User: The target is the crossover junction endodeoxyribonuclease RuvC from Synergistota, possibly a single domain of it. Where does this 71-residue minibinder sit on it?

Target: MGFGVVEKIGSKYRACSFGCLETPSDMSVPQRLDELYRGLREQINGCSPHFMAVEKLYFGRNTTTAENVWQARGVALLVGAQNDLFVLEPKPSEAKITVCGDGRAEKSQIQRMVQVILSLKEIPRPDDAADALAIALAGLALLPTSTIGRR

Starting binder: PIPERPRALLLHFPRGGDDGDRPDAAQRGAPTYDEEEMRARMTPRERRIFDRWRRRADRRIRAYWEARAAQ

The predicted pose of the binder on its target:
């Protein structure tokens, strides 16, 4: 699972941390979800975020890959709730529009804009971490302007 | 009060298939350009997109925390 933490410092936006939370393939599903949960809690404890964005998934046919994604997403939502984080669920098209100005932006365009906005010397790696940072930047620009969407 | 350094977000994007068992490896302090160096490296289109994104993000962050303070 990719993650990224973005911080606003004055007029600047910076990547506080980013990477992937990976779990050993030889662990059972419950154990891997527990490891994922602990890893997410470590990131929250280390960075003290004020809100969380989790990409909204488009529903398709169920597969083994889709099942793992739903399970990991459920863990992330639970962690957000336990830490009283406001949770946004940006759609992929909203993220592309917000970050690249084009709802049909290619992955390389998204990654370039992540680099630009965060002033990074290199495009973040792995790709899942770059995607996480893109969703974080989208979340910042999509925060609600009223309390109506809260609770 | 509005935090001095608003921090967003954990995003998960599960990787299919394991290519190795490794501990979580957060990257912190990634090298950056200063703002003027980065702007010099942008295309004009990239500058317009970034400036628009920043204006929107600045406005939304401010409005988000102001709405919370009014409760």

Model: The site spans target strands, helices and loops. The binder's strand pairs with target strands, a long loop follows the surface, and its second helix lies across a largely nonpolar patch. None of these binders has been made or assayed, so all structures and outcomes are predictions.

User: Trial 1 makes the binder substitutions P3L, L9I and F13Y. What happens?

Model: Loop residue P3 rests against target H50, strand residue L9 pairs its backbone with target F51, and loop residue F13 grazes target M1 and E55. Predicted affinity increases, and this becomes the working design. L3 has no lasting contact, but I9 adds packing against target V5 and M52 and backbone pairing with A53, while Y13 meets target V69 and A72. Better seating of the strand and adjoining loop may explain the gain, though no substitution is isolated.

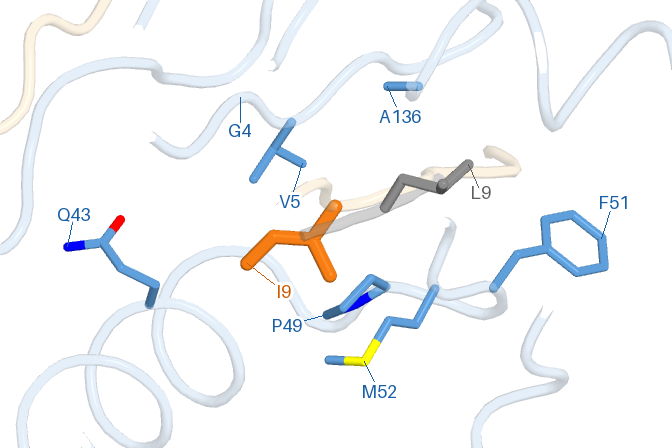
L9I near target V5, F51 and M52, with the old side chain gray, the new one orange and target residues blue. Throughout, dashed lines are the polar contacts of just the one model drawn; the text counts only contacts that most of the models share.

User: What about Y13F, G16S and W65F in trial 2?

Model: Binder Y13 touches target V69 and A72, loop residue G16 has no regular partner, and W65 in the second helix meets target H50. Predicted affinity is about the same, so the working design stays. F13 contacts target M1, V54, V69, A72 and R73, S16 brushes target T65, and F65 adds target F51. Keeping aromatic rings may be enough here.

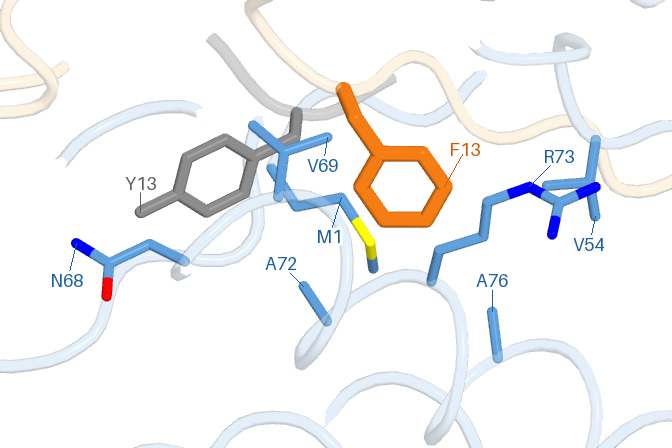
Y13F among target M1, V54, V69, A72 and R73.

User: Trial 3 pairs G16S with Y64F.

Model: G16 has no settled contact, while Y64 in the second helix lies against target F51 and F86. Modelled binding hardly changes, and neither substitution is kept. S16 again skims target T65, and F64 keeps its aromatic neighbors while adding target L143 and P144. The hydroxyl seems dispensable in such nonpolar surroundings.

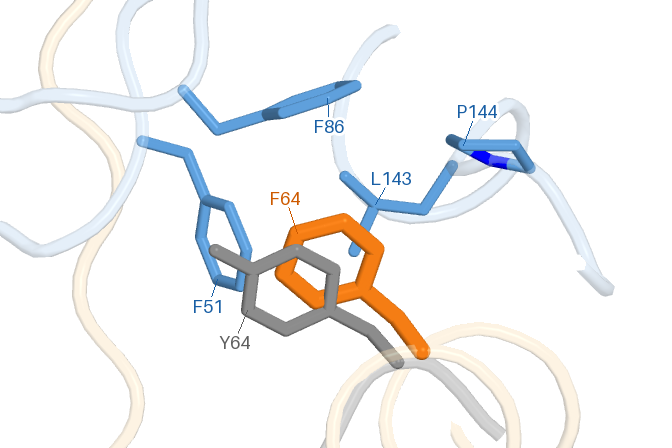
Y64F beside target F51, F86, L143 and P144.

User: How does trial 4 fare, with G16M, P31Y and M42R?

Model: All lie in loops. G16 is unengaged, P31 has packing and backbone pairing with target K121, and M42 leans on target V116. The set is predicted to weaken binding and is dropped. M16 grazes target T65, Y31 moves to target A15 through F18, and R42 only brushes target R112 and V116. Binder A30 and T32 also lose contacts. A displaced loop or a charge beside the target valine could be responsible.

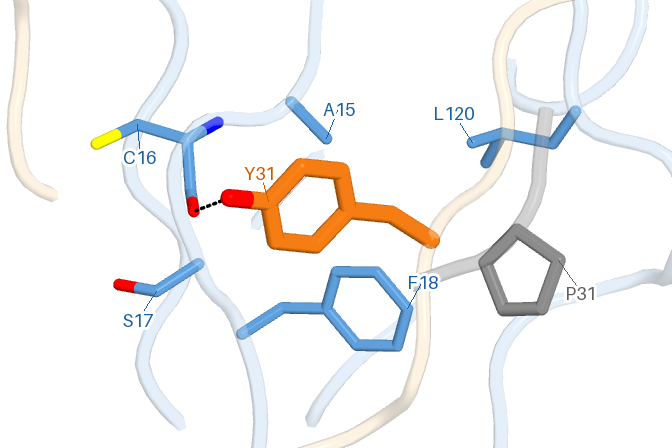
P31Y near target A15, C16, S17 and F18, with the old binder laid onto the new pose.

User: Trial 5 brings P6F, R7L and R45M.

Model: P6, just before the strand, pairs with target K8. R7 forms a salt bridge with target E7 and backbone bonds with H50 and F51, while helical R45 skims target C100 through D102. Predicted affinity stays level, and the working design stands. The pose shifts: F6 nestles among target F51, A136 and L140, L7 meets target V5, I44 and P49, and M45 has no stable partner. The strand appears to slide along its neighbors, perhaps trading one adequate arrangement for another.

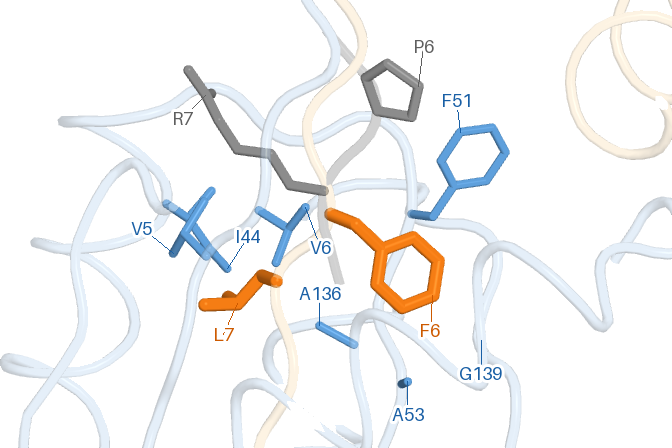
P6F and R7L near target V5, I44, F51 and A136, with the old binder laid onto the new pose.

User: And I9V with A57I, in trial 6?

Model: I9 contacts target V5 and M52 and pairs with F51 and A53. A57, in the second helix, faces target L140 and A141. By the model, the variant is about as likely to bind, and it is not adopted. V9 touches target P49, F51 and M52 without the backbone pairing, while I57 adds target Y13. Small losses and gains may cancel.

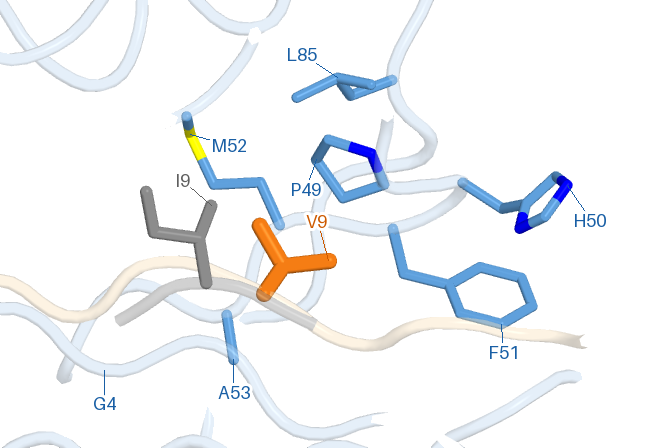
I9V beside target P49, F51, M52 and A53.

User: What do R22K and M42P do in trial 7?

Model: Loop residue R22 lightly touches target E22, and M42 rests on target V116. Predicted affinity decreases sharply, so both are discarded. K22 forms a salt bridge with target E22 and P42 still meets V116, but the pose shifts and binder P31 loses its backbone bond to target K121. Proline restricts the backbone and may misalign the loop, although K22 could also contribute.

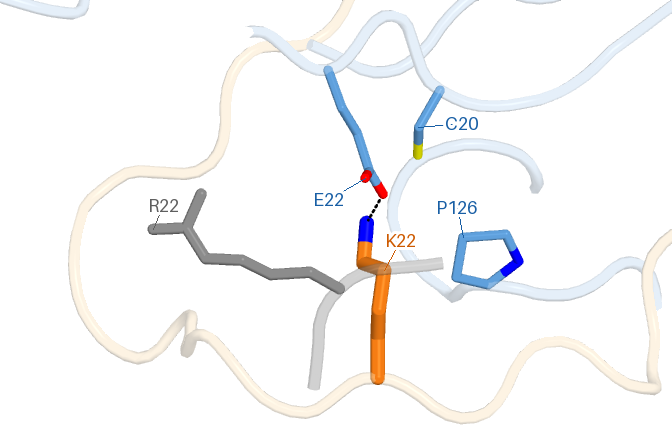
R22K near target C20, E22 and P126, with the old binder laid onto the new pose.

User: Trial 8 combines R22Y and Y64K.

Model: R22 grazes target E22, and Y64 sits against target F51 and F86. This variant is far less likely to bind, by the model, and is set aside. It cannot be placed reliably, so its contacts are unknown. Since phenylalanine is tolerated at 64, replacing the ring with a charge is a plausible cause, but R22Y cannot be excluded.

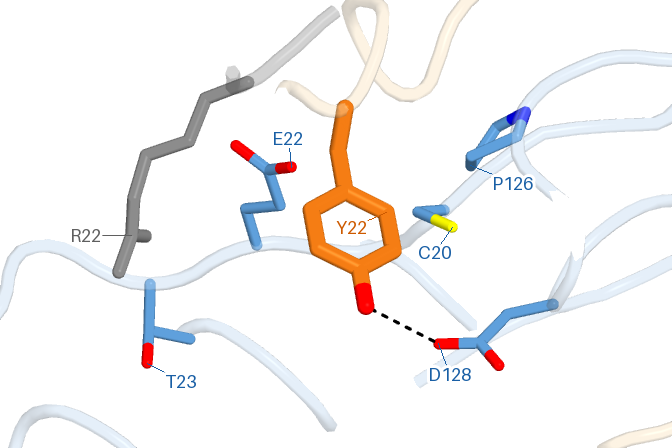
R22Y with target C20, E22, P126 and D128.

User: What follows from A8K, E35F and E46R in trial 9?

Model: Strand residue A8 pairs with target V6 and touches L140. E35, in the first helix, brushes target K12. E46, in the second, contacts target M113 and forms a salt bridge with R112. Together they are predicted to weaken binding greatly, and none is kept. No dependable pose emerges. R46 might repel target R112, and a lysine might fit poorly where alanine sat.

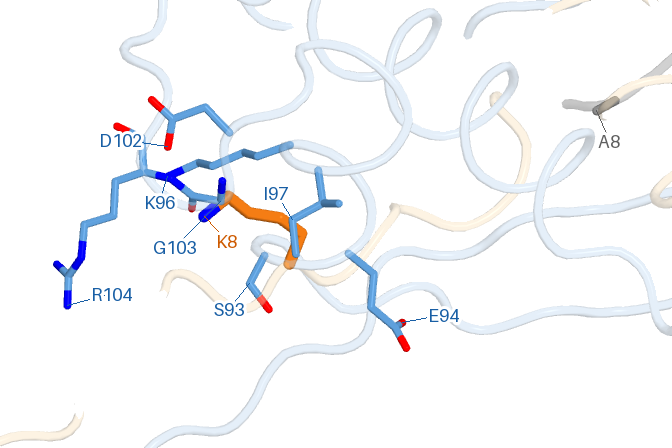
A8K near target S93, E94, K96 and I97, with the variant laid onto the earlier design's pose.

User: Trial 10 makes Y64F and W65F together.

Model: Y64 contacts target F51 and F86, and W65 contacts target H50. There is little change in predicted affinity, and the working design remains. Both phenylalanines retain those partners, with F64 adding target L143 and F65 adding target F51. Plain rings apparently serve this end of the helix equally well.

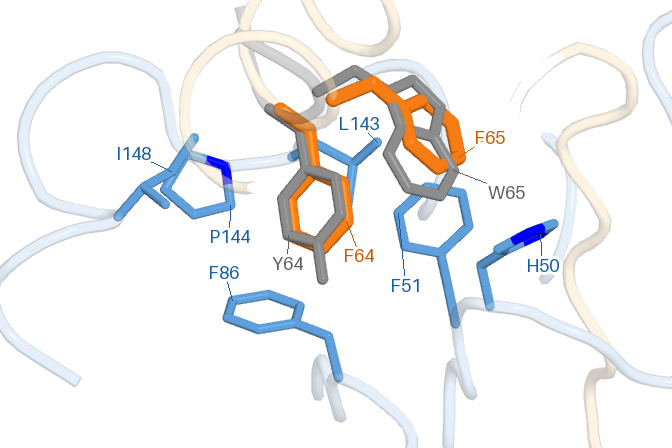
Y64F and W65F beside target H50, F51, F86 and L143.

User: How about I9F, A26H and Q27M in trial 11?

Model: I9 lies against target V5 and M52. In the long loop, A26 skims target F3, F18 and Q43, and Q27 bonds to the backbones of target F18 and R125. Predicted binding is comparable, so nothing carries forward. F9 keeps its backbone pairing and also reaches target F3, L40 and I44. H26 rests on target F3, while M27 keeps target F18 but loses R125. The space around position 9 seems roomy, but the extra contacts bring no evident net benefit.

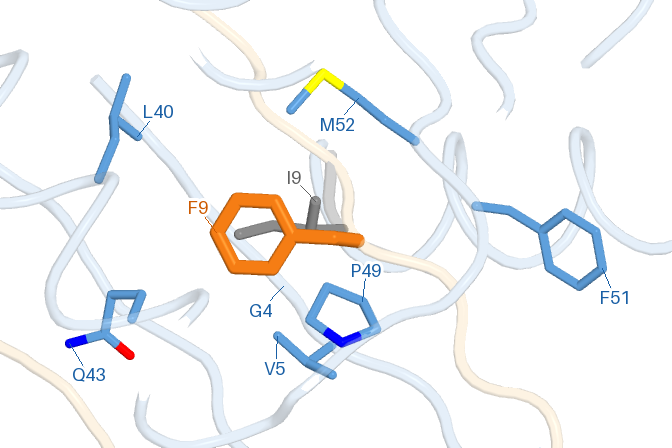
I9F among target V5, L40, Q43, P49 and M52.

User: Trial 12 introduces E4F, P14T and A57Q.

Model: In the loops, E4 has no fixed partner and P14 touches target M1. A57 faces target L140 and A141. A large decrease in predicted affinity rules the set out. In a shifted pose, F4 remains unengaged, T14 pairs with target K8, and Q57 bonds to the backbone of target A141. Binder W53 and R56 lose hydrogen bonds to target L137 and A141, respectively. As isoleucine is tolerated at 57, polarity may matter more than size there, though losing P14 could also unsettle the pose.

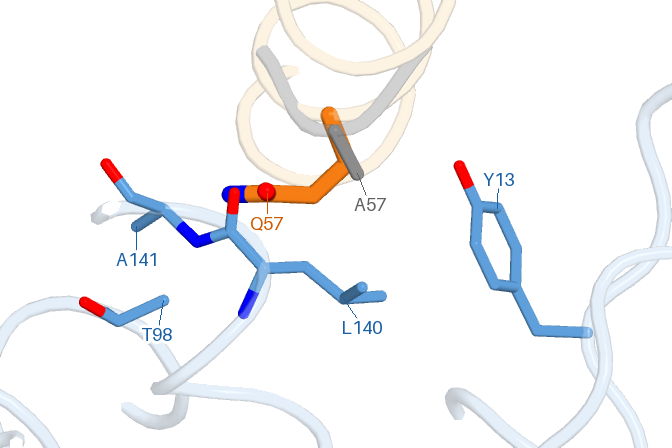
A57Q near target Y13, T98, L140 and A141.

User: What is the result of trial 13, H12T and E46W?

Model: Strand residue H12 pairs with target G2, and E46 engages target R112 and M113. By the model, binding becomes much less likely, and the pair is rejected. The placement is too uncertain to give contacts. Losing the salt bridge is a possible cause shared with trial 9, but H12T may matter too.

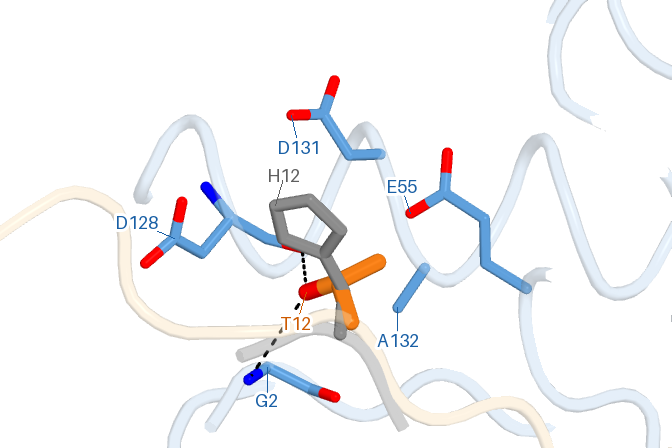
H12T with target G2, E55, D131 and A132.

User: Trial 14 makes P23A and Y33A.

Model: Both are loop residues. P23 has no persistent contact, whereas Y33 lies along target K121 and pairs with the backbone of S119. Predicted affinity decreases steeply, leaving the working design in place. A23 stays free and A33 keeps the backbone bond, but the K121 packing disappears. The pose shifts, and binder T32 and F50 lose contacts. The ring may brace this loop, or the proline may help shape it.

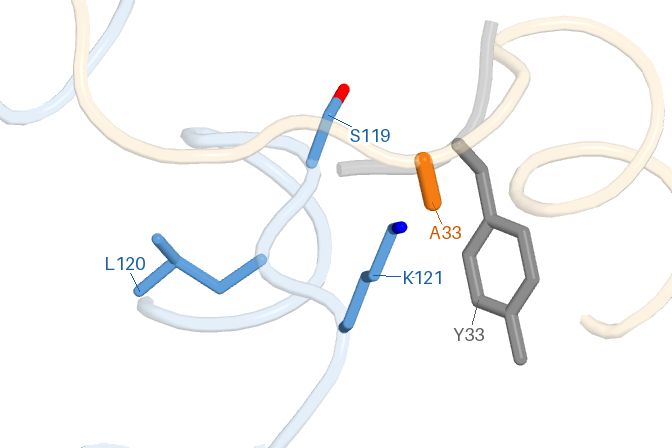
Y33A beside target S119, L120 and K121.

User: What happens with L10G and D24N in trial 15?

Model: Strand residue L10 pairs with target G4 and fits against A53, A132, I135 and A136. Loop residue D24 brushes target C20 and E22. The pair is predicted to strengthen binding and joins the working design. G10 keeps only the backbone pairing, and N24 grazes target E22. Elsewhere, binder H12 gains target I135, R5 gains target E7, and R7 bonds to target S48, while R56 loses its bond to target A141. Removing bulk may let the strand settle differently, but the contacts do not fully explain the gain, and neither substitution is tried alone.

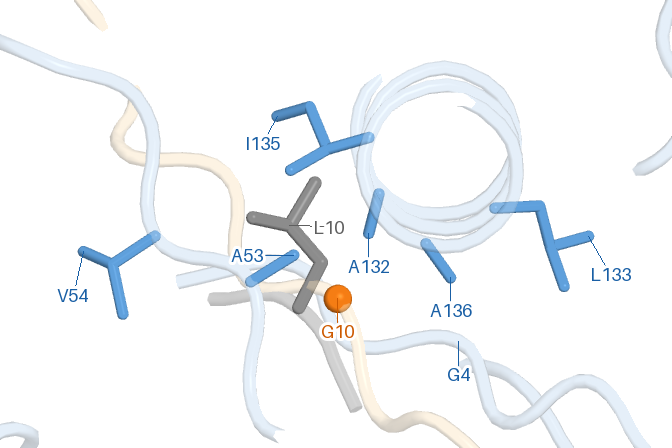
L10G near target G4, A53, A132, I135 and A136.

User: Trial 16 applies Y13F, G16S and R54K.

Model: Binder Y13 now contacts target M1, V54, L57, V69, A72 and R73. G16 is free, and helical R54 leans on the target's own Y13. Predicted affinity is essentially unchanged, so these are not retained. F13 keeps all those partners except L57, S16 skims target T65, and K54 bonds to the backbone of target S11. Again, the hydroxyl at binder position 13 looks optional.

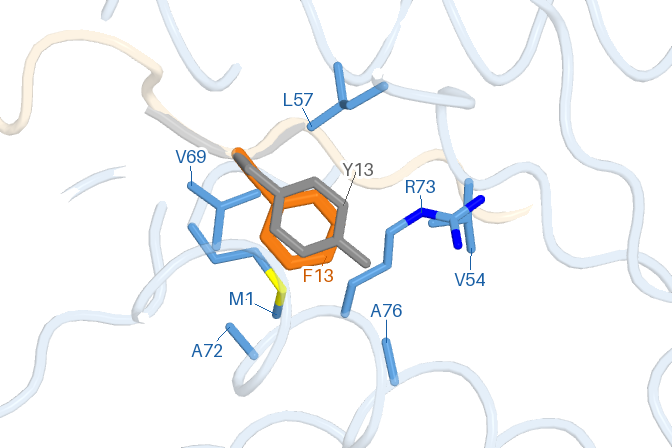
Y13F among target M1, V54, L57, V69 and A72.

User: And Y33R, E35D and E46Q in trial 17?

Model: Y33 holds target S119 and K121, E35 grazes target S11 and K12, and E46 has its salt bridge with target R112. The combination is predicted to weaken binding severely and is dropped. The pose changes, and none of the new residues keeps a stable contact. Losing the ring at 33 or the charge at 46 would fit earlier trials, though their shares cannot be separated.

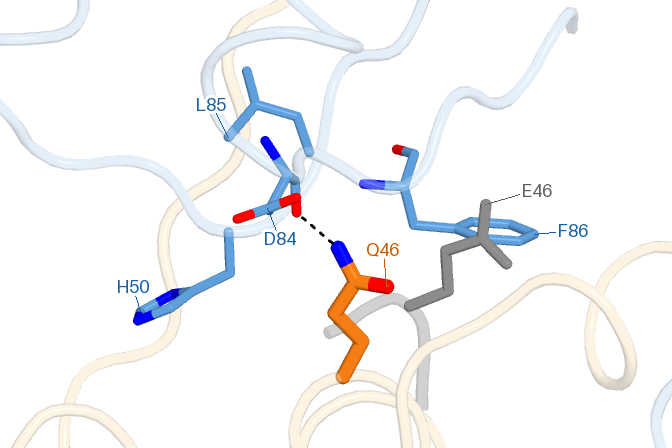
E46Q with target H50, D84, L85 and F86, with the old binder laid onto the new pose.

User: Which design comes out best overall?

Model: The working design from trial 15, carrying P3L, L9I, L10G, F13Y and D24N. Its predicted affinity is higher than the starting binder's, and its interface is modelled with confidence.

Final binder: PILERPRAIGLHYPRGGDDGDRPNAAQRGAPTYDEEEMRARMTPRERRIFDRWRRRADRRIRAYWEARAAQ

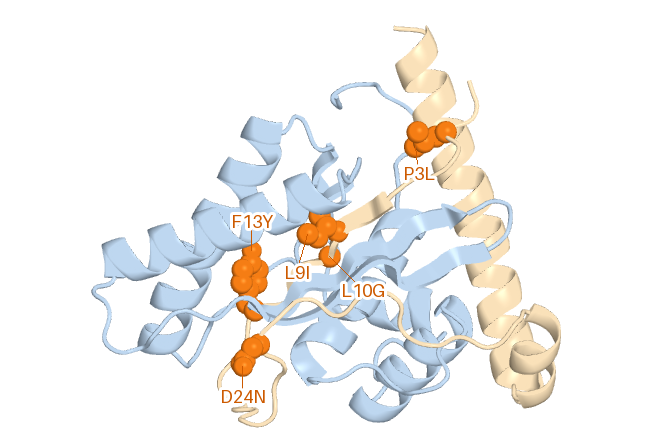
The whole final complex, with the target pale blue, the binder pale orange and side chains that differ from the start as orange spheres.

User: What does this target want from a binder?

Model: The predictions favor a strand at binder positions 7 to 12 that pairs with the target's backbone. Position 9 suits a nonpolar side chain, with isoleucine, valine and phenylalanine variants faring alike, while glycine suffices at 10. Tyrosine or phenylalanine suits both 13, against target V69 and A72, and 64, against target F51 and F86.

They also favor keeping binder P31 and Y33 along target S119 to K121, methionine at 42 against target V116, and glutamate at 46 opposite target R112. Binder I49, F50, W53 and I61 supply nonpolar packing from the second helix, though they are never varied, and 57 accepts alanine or isoleucine.

The predictions argue against replacing binder R22, P31, Y33, M42 or E46, placing lysine at 8 or 64, or placing glutamine at 57. Each warning comes from combined substitutions, so each is an inference, with the most repeated support at E46. Extra contacts alone do not reliably raise predicted affinity, and preserving the backbone pairing and the path of the long loop appears to matter more.